Side-chain changes in a minibinder against NikM

The starting design is a helical minibinder of 83 residues, set against strands and loops of NikM, a transmembrane subunit of a nickel transport complex from Cytophagales. Every structure and outcome here is a computed prediction, not a laboratory measurement.

Target sequence, possibly one domain of the protein: MKKTIASLLFLFLPLLTQAHSYWLELKGSGKVGELMTVQCYFGELENGLREKADKLAGIKAFTASVLLPDGSTQPLTLAPVENCYQAPFTPGMAGTYQVLLVNDTRAVQDWTSHKMGIVRPREYLRAVCQVGGGSLSAKPVYYLDVTPQTRLAAGQPATLLVTKDGAAYANAPLKLTTPDGKQTKQTTDANGRLTLTPTGAGQYVVDVDFMDKIPGQYQGKAYQAVRNKTALTMVVN

Starting binder: MRNLSLYELAFTLNLMMNALQNSKGEAAEPIFRAILDFLDRAEEAARRAEGVSERDRAMQKWIFEKVRGDLARYEEKRRRERR

A model of the two together, with the target as the first chain:
Amino acid sequence: MKKTIASLLFLFLPLLTQAHSYWLELKGSGKVGELMTVQCYFGELENGLREKADKLAGIKAFTASVLLPDGSTQPLTLAPVENCYQAPFTPGMAGTYQVLLVNDTRAVQDWTSHKMGIVRPREYLRAVCQVGGGSLSAKPVYYLDVTPQTRLAAGQPATLLVTKDGAAYANAPLKLTTPDGKQTKQTTDANGRLTLTPTGAGQYVVDVDFMDKIPGQYQGKAYQAVRNKTALTMVVN
Amino acid sequence: MRNLSLYELAFTLNLMMNALQNSKGEAAEPIFRAILDFLDRAEEAARRAEGVSERDRAMQKWIFEKVRGDLARYEEKRRRERR
């Protein structure tokens, strides 16, 4: 009986771990000179689950920065509040601002209990905000990435590009979460593109997950695959 | 200076780093020095403080070390750009 109970608990643990993810929210008016706040959450966006700060220490493993419209970067130091880690910044110029959080230095994980094997995890987060006027300027920089190709406005078609290893990721499965928390599954076209029309203001989150089944070594440990996760938050005003 | 909460510390340092990043030419140097001076004062205030949990002290230390590293990388980049 105890062995049977332990087996059932073991099966449920992998499902809970896989359901949790990190994502960004970016708050503020989108005007030059007005403060914005970056927030990083951990939990289940589609279920409204936002873990409390004592479960968020993993956010410190991300390198956090803002990519400015002129191509320069500013480091961010996210610190805990009740249900997220956050940092402010004030845009000094008009254009596209991109908050970038990357964790590609995590140690090899034994996720055989999750039926994923021994993997090297890599995680990439991006939040895009258009401050004032100017052209959209967002380019892929991560191994797995999602970038808007057109300006983001309610009622206007927006084109996203999903890239993998520097090339368009055709027929890529993804999840889109709208500001009301509704989540849909979608797939990129033959050119790695997805078109969507935001119905209103708010934050739209796109998640892509790619298991690259190429074995290797990292920090002295063998792995069977690299698990890449990316999340793009698009701020629509 | 009094001991700052984790929020106050991180908020102030992020705003100062933002000001440094937005500075041009000779204006960067006084901002860079102000950040170093703030770090020195904030570290001393944290060292003097009583009743701070072990967790909060570890987080304070992490913030101080992280921002000092950011400043070192900023100065290295700036030095390379002058060459």
């Amino acid at each position: 009986m105890k062995k049977t109970i332990a087996s059932l608990l073991f099966l449920f643990l992998p499902l809970l771990t896989q359901a949790h993810s990190y994502w960004l929210e970016l708050k503020g008016s989108g005007k030059v000179g007005e403060l914005m706040t970056v927030q990083c959450y951990f939990g289940e966006l589609e279920n409204g689950l936002r873990e409390k700060a004592d479960k968020l220490a993993g956010i410190k493993a991300f390198t956090a920065s803002v990519l400015l419209p002129d191509g320069s970067t500013q480091p961010l130091t996210l610190a805990p509040v009740e249900n997220c880690y956050q940092a402010p910044f004030t845009p000094g110029m008009a254009g596209t601002y991109q908050v970038l959080l990357v964790n590609d230095t995590r140690a090899v994980q034994d996720w055989t209990s999750h039926k994923m094997g021994i993997v090297r995890p890599r995680e990439y987060l991006r939040a895009v905000c258009q401050v004032g006027g100017g052209s959209l300027s967002a380019k892929p920089v991560y191994y797995l990435d999602v970038t808007p190709q057109t300006r983001l406005a309610a009622g206007q078609p927006a084109t996203l590009l999903v890239t993998k290893d520097g090339a368009a990721y055709a027929n890529a499965p993804l999840k889109l979460t709208t500001p009301d928390g509704k989540q849909t599954k979608q797939t990129t076209d033959a050119n790695g593109r997805l078109t969507l029309t935001p119905t209103g203001a708010g934050q739209y989150v796109v998640d892509v997950d790619f298991m690259d089944k190429i074995p290797g070594q990292y920090q002295g440990k063998a792995y069977q695959a690299v698990r890449n996760k990316t999340a793009l938050t698009m701020v629509v005003n | 200076m009094r001991n700052l909460s984790l929020y106050e510390l991180a908020f102030t340092l992020n705003l100062m780093m933002n000001a440094l990043q937005n500075s041009k030419g000779e204006a960067a140097e006084p901002i860079f020095r102000a950040i170093l001076d703030f770090l020195d004062r904030a570290e001393e205030a944290a060292r003097r403080a009583e009743g701070v949990s072990e967790r909060d002290r570890a987080m304070q230390k992490w913030i101080f070390e992280k921002v000092r590293g950011d400043l070192a990388r900023y100065e290295e980049k700036r030095r390379r750009e002058r060459r």

From the binder's first helix, Phe11, Asn14 and Leu15 gather around target Pro88, while Asn18 and Gln21 meet target Gln74. From its third helix, Trp62, Ile63 and Lys66 surround target Thr77, flanked by binder Met59 and Asp70. Each variant makes one change to the working design, the best so far, which at first is this one.

Binder Met17 only grazes target Gln74 and Pro75. Does changing Met17 to Lys give better affinity? No, predicted affinity is far poorer, and the change is dropped. The variant has no reliable modelled placement on the target. The light original contacts explain little, though a charge may be costly so near the interface.

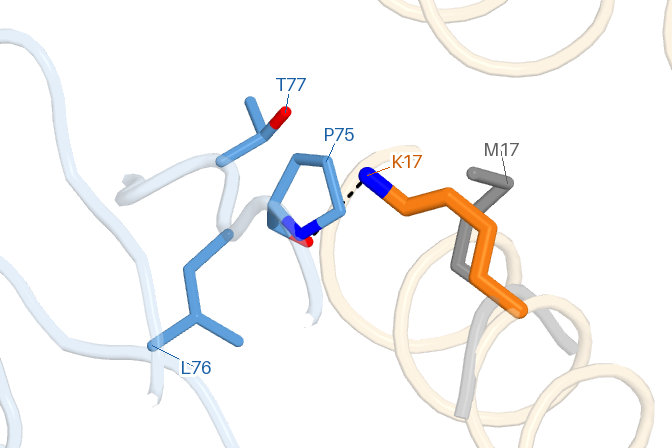
Met17 to Lys beside target Pro75, Leu76 and Thr77, with the old side chain gray, the new one orange and target residues blue. Only one of the repeated predictions is pictured each time, with dashes for its possible hydrogen bonds; a bond that most other predictions lack is treated as absent in the text.

Binder Asn14 hydrogen-bonds to the backbone of target Thr77 and rests against Thr77 and Pro88. How does Asn14 to Lys affect the bound state? The modelled complex is greatly destabilised, so Asn stays. No clear binding arrangement emerges, perhaps because a long, charged chain cannot reproduce a short amide's close fit against the backbone.

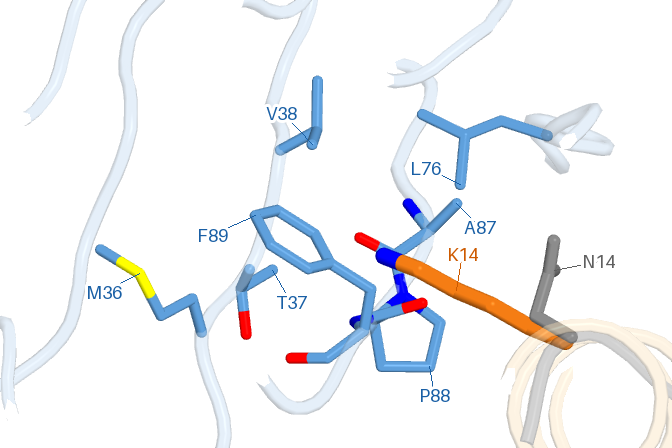
Asn14 to Lys, laid onto the earlier design's pose, near target Leu76, Ala87, Pro88 and Phe89.

Binder Gln21 hydrogen-bonds to target Ser72 and the Thr73 backbone, and leans on Gln74. If the working design takes Gln21 to Met, which way does binding move? Upward, by prediction, and Met21 is carried forward. It gives up the hydrogen bonds and lies against target Gln74 and Pro75, while binder Met59 picks up target Ala79. Covering this strand seems to be worth more than polar bonds that water could also supply.

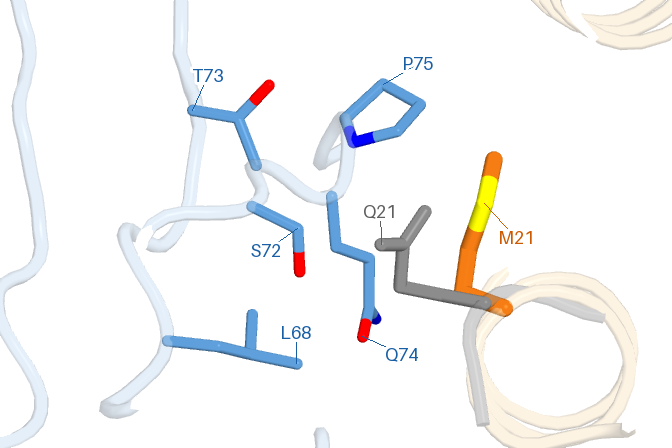
Gln21 to Met among target Leu68, Ser72, Thr73, Gln74 and Pro75.

Binder Asp70 sits against target Pro75. Does Asp70 to Leu deserve priority when choosing binders to make? No, predicted binding falls sharply, and Asp is kept. The variant cannot be placed with confidence. Leucine might seem a natural partner for a proline ring, so the result suggests that the aspartate's charge or polarity matters.

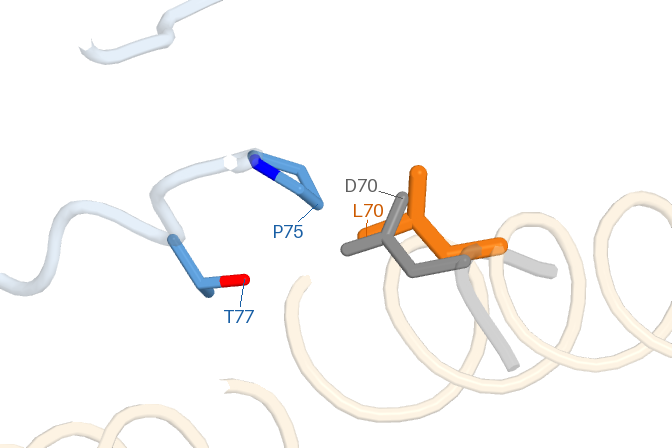
Asp70 to Leu beside target Pro75 and Thr77.

Binder Lys66 lies along target Thr77, hydrogen-bonding to it and to the backbone of target Leu76. Is the Lys66 to Thr variant predicted to bind more strongly? No, it appears to bind far more weakly and is set aside. The new threonine just brushes target Thr77, both bonds vanish, and binder Leu15, Met59 and Trp62 lose contacts too. It is probably too short to span the gap.

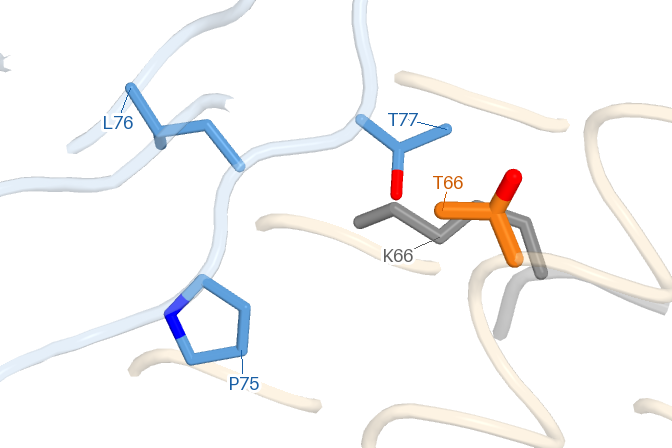
Lys66 to Thr opposite target Pro75, Leu76 and Thr77.

Binder Tyr7 rests on target Val81. Is binding lost with Tyr7 to Asn? No, predicted binding is about the same, and the working design keeps Tyr. The asparagine skims target Val81 and Gln86, while binder Leu15 and Met59 lose touch with target Pro88 and Ala79, respectively. Neither the ring nor those two contacts seem essential.

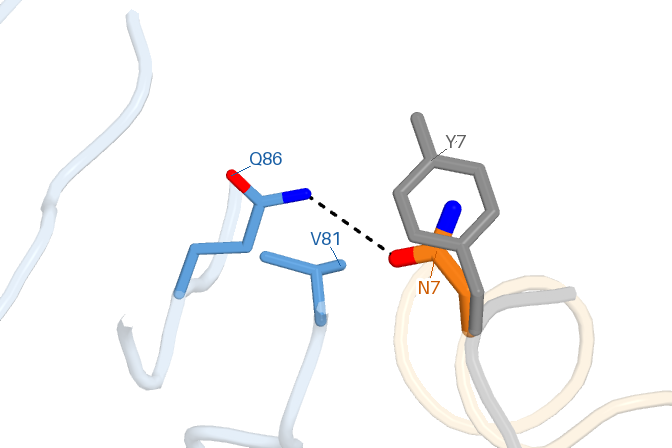
Tyr7 to Asn near target Val81 and Gln86.

Binder Asp70 still contacts target Pro75. Does Asp70 to Trp improve affinity? No, computed affinity is much poorer, and the change is not kept. Tryptophan also meets Pro75, and binder Ala10 gains target Thr77, but binder Phe11, Met21 and Met59 part from target Leu35, Pro75 and Ala79, respectively. Since both Leu and Trp fare badly, the carboxylate may have a job of its own, possibly steadying binder Lys66 one helical turn away.

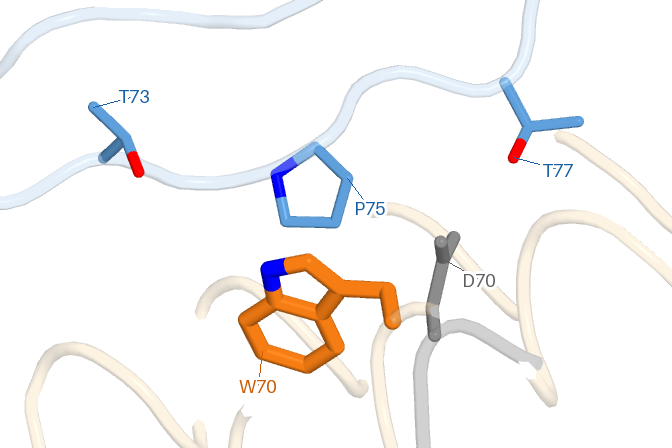
Asp70 to Trp beside target Thr73, Pro75 and Thr77.

What does Lys66 to Asn do to the bound state, given the binder lysine's hydrogen bonds to target Leu76 and Thr77? It strongly destabilises the predicted complex, so Lys remains. Asn66 makes no lasting contact with the target, and binder Trp62 again comes away from target Thr77. An amide can donate hydrogen bonds, but this one apparently cannot reach its partners.

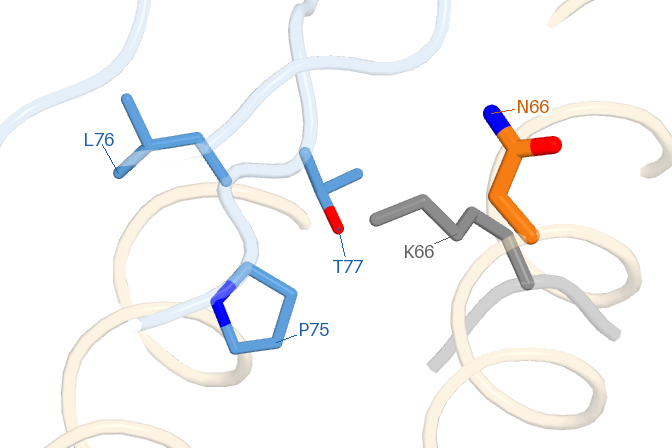
Lys66 to Asn opposite target Pro75, Leu76 and Thr77.

Suppose the same binder lysine, bonded to target Leu76 and Thr77, gives way to a longer amide. Where does binding go with Lys66 to Gln? Downward in the prediction, though less steeply than with Thr or Asn, and Lys is retained. Gln66 touches target Thr77 without either hydrogen bond, and binder Trp62 shifts from target Thr77 to Leu78. Length seems to recover some packing, while the bonds may need lysine's full reach and charged tip.

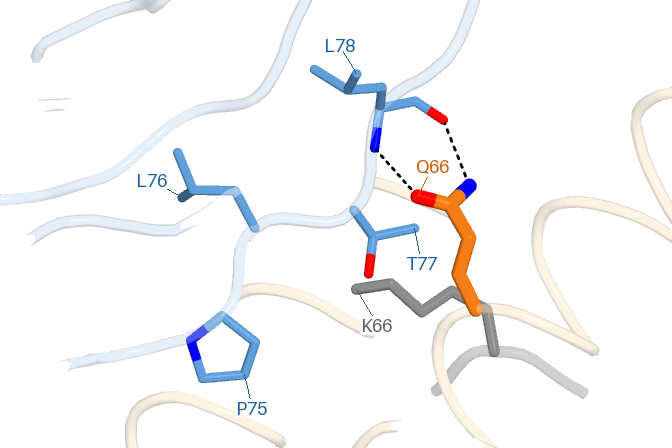
Lys66 to Gln with target Pro75, Leu76, Thr77 and Leu78.

Binder Ala10 has only glancing contact with target Thr77 and Ala79. Is Ala10 to Leu worth prioritizing? No, binding is expected to fall a long way, and Ala stays. The prediction settles on no dependable complex. A light contact need not mean spare room, and alanine's small size may be what lets the helix approach the target loop.

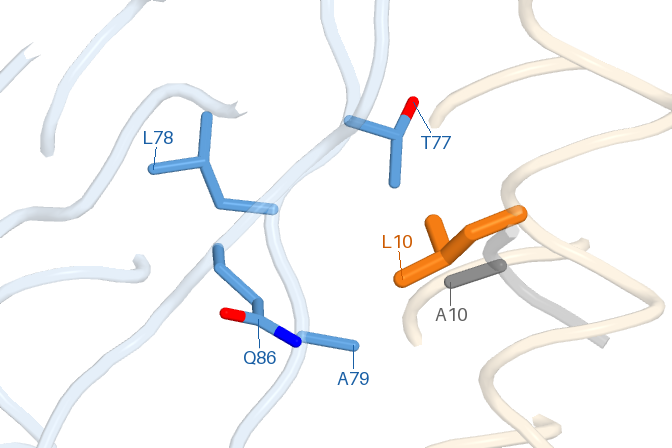
Ala10 to Leu near target Thr77, Leu78, Ala79 and Gln86.

Binder Asn18 presses against target Gln74 and hydrogen-bonds to it and to the target's Thr90 backbone. Is Asn18 to Ser predicted to strengthen binding? Yes, it appears stronger, and Ser18 joins Met21 in the working design. Serine keeps both bonds and now nestles against Thr90. Binder Leu15 gains target Leu35 and Phe89, and binder Met17 gains target Gln74, although binder Met21 and Met59 let go of target Pro75 and Ala79. The shorter side chain may let the first helix settle closer.

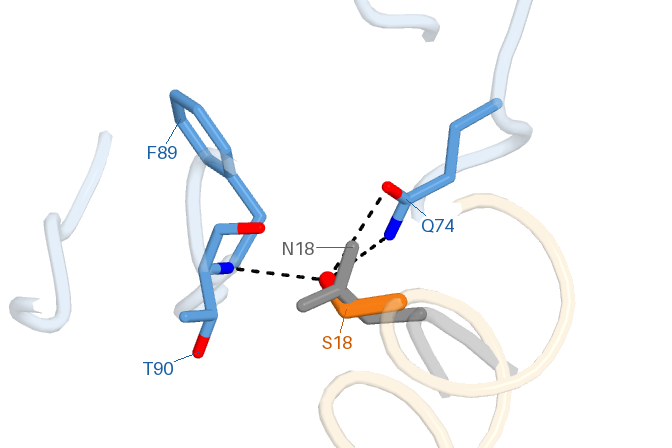
Asn18 to Ser among target Gln74, Phe89 and Thr90.

Binder Ile63 abuts target Thr77. Does Ile63 to Met cost any binding? Yes, predicted binding declines steeply, and Ile is kept. Methionine touches target Thr77 and Ala79, and binder Leu6 and Met21 gain contacts, but binder Leu15 loses target Leu35, Pro88 and Phe89. The longer chain may tilt the binder off that hydrophobic patch.

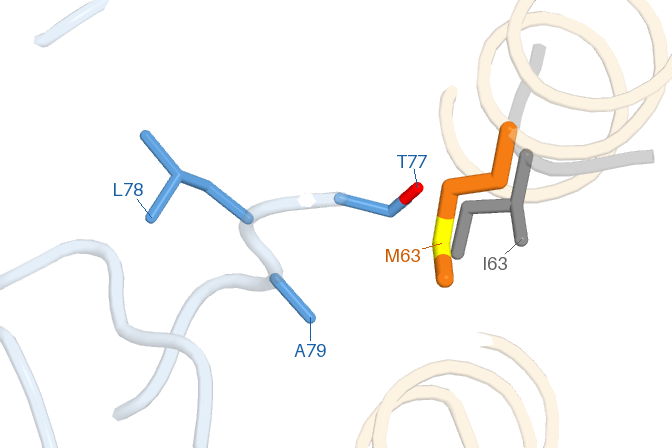
Ile63 to Met beside target Thr77, Leu78 and Ala79.

Binder Met21 now lies against target Leu68 and Gln74. Does Met21 to Tyr give better affinity than the working design has? Yes, modelled affinity improves, and Tyr21 is carried forward with Ser18. Tyrosine keeps both contacts and adds target Thr73 and Pro75. Its broad ring probably covers the strand more fully, consistent with the order of Gln, Met and Tyr at this position.

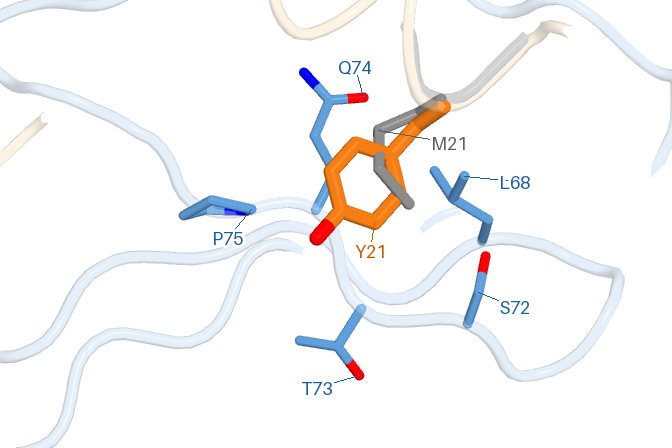
Met21 to Tyr among target Leu68, Ser72, Thr73, Gln74 and Pro75.

Binder Asn14, still bonded to the target's Thr77 backbone, is now tucked against target Thr77, Ala87 and Pro88. How does the bound state respond to Asn14 to Glu? It is predicted to be severely destabilised, and the change is discarded. No trustworthy placement is found. A carboxylate cannot donate a hydrogen bond as an amide does, and burying its charge is probably costly.

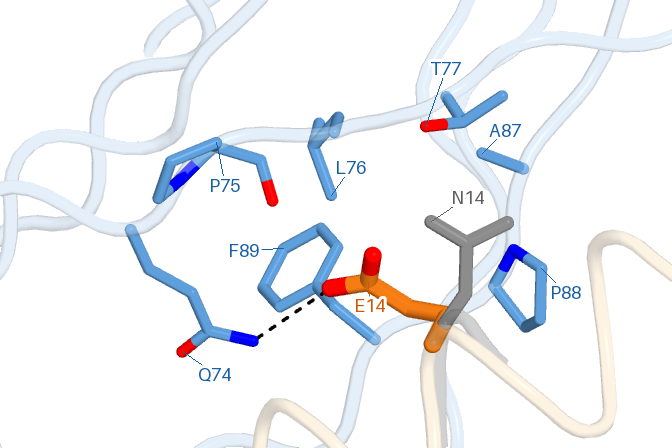
Asn14 to Glu near target Leu76, Thr77, Ala87 and Pro88.

Binder Lys61 has no persistent contact with the target. Which way would binding move with Lys61 to Glu? Probably nowhere, as the prediction stays about level, and Lys remains. Glutamate does not engage the target either, which likely explains why reversing the charge matters so little.

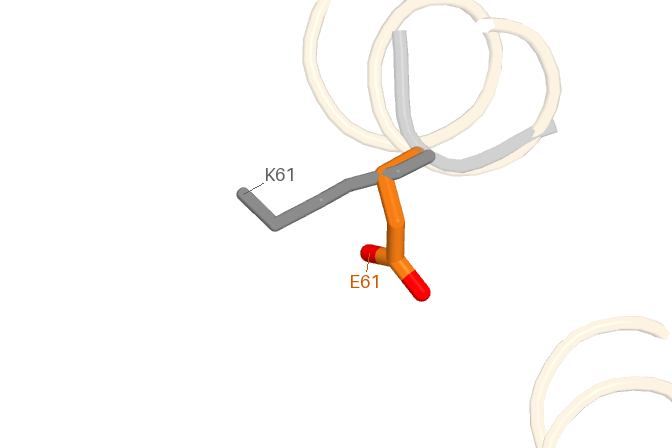
Lys61 to Glu, with no target residue close enough to be drawn.

Should Asn14 to Trp be a priority, replacing the binder amide that bonds to target Thr77 and adjoins Ala87 and Pro88? No, computed binding is far weaker, so Asn stays. The variant finds no convincing way to sit on the target. As with Lys and Glu, a larger side chain probably overfills the site and forfeits the backbone bond.

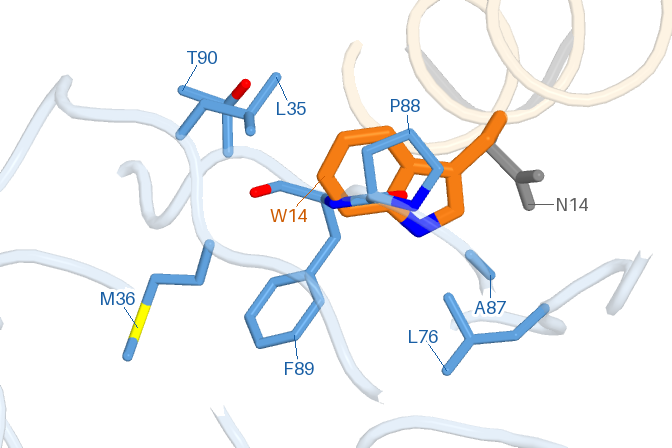
Asn14 to Trp, laid onto the earlier design's pose, near target Leu35, Leu76, Ala87, Pro88 and Phe89.

Binder Met59 lies against target Lys60, Pro80 and Tyr85. Is the Met59 to Asp variant predicted to bind more tightly? No, it appears comparable, and Met is retained. Aspartate trades that packing for a salt bridge with target Lys60, and the two kinds of interaction seem roughly to balance.

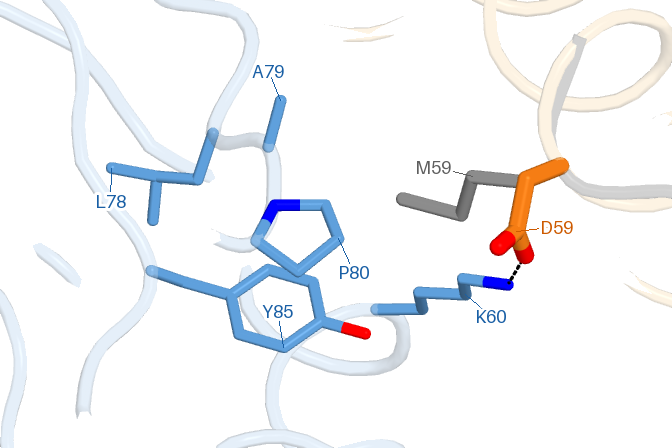
Met59 to Asp near target Lys60, Pro80 and Tyr85.

The best design overall has Ser18 and Tyr21 in place of the original Asn and Gln, and is predicted to bind far better than the start, with a confidently modelled interface.

Its sequence: MRNLSLYELAFTLNLMMSALYNSKGEAAEPIFRAILDFLDRAEEAARRAEGVSERDRAMQKWIFEKVRGDLARYEEKRRRERR

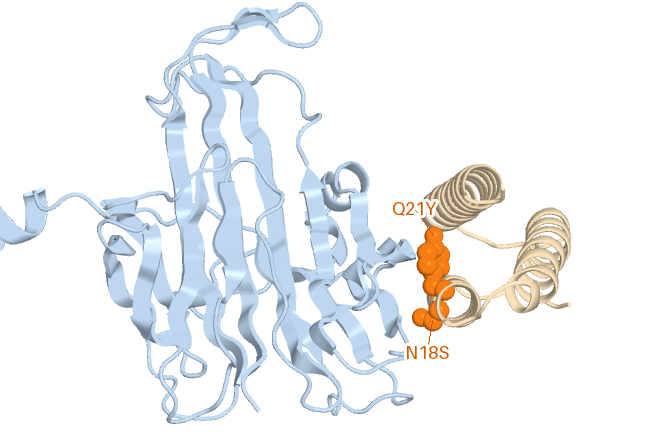
The whole final complex, with the target pale blue, the binder pale orange and the changed side chains, Ser18 and Tyr21, as orange spheres.

Against this target, the predictions favor a close polar fit around its Leu76 and Thr77, supplied by the binder's compact Asn14 and long, charged Lys66. They also favor a small hydrogen-bonding serine at binder position 18, between target Gln74 and Thr90, and a broad aromatic ring at binder position 21, over target Leu68 and the strand from Thr73 to Pro75. Binder Phe11 and Leu15 cover target Leu35 and Pro88, though no variant tests them directly.

On the binder, the predictions favor keeping Ala10 small, Met17 uncharged, Ile63 branched and Asp70 acidic, each judged from only one or two alternatives. Positions 7, 59 and 61 tolerate the changes tried. What the predictions disfavor is added bulk at 10, bulk or charge at 14, a shorter, neutral side chain at 66 and a hydrophobic one at 70.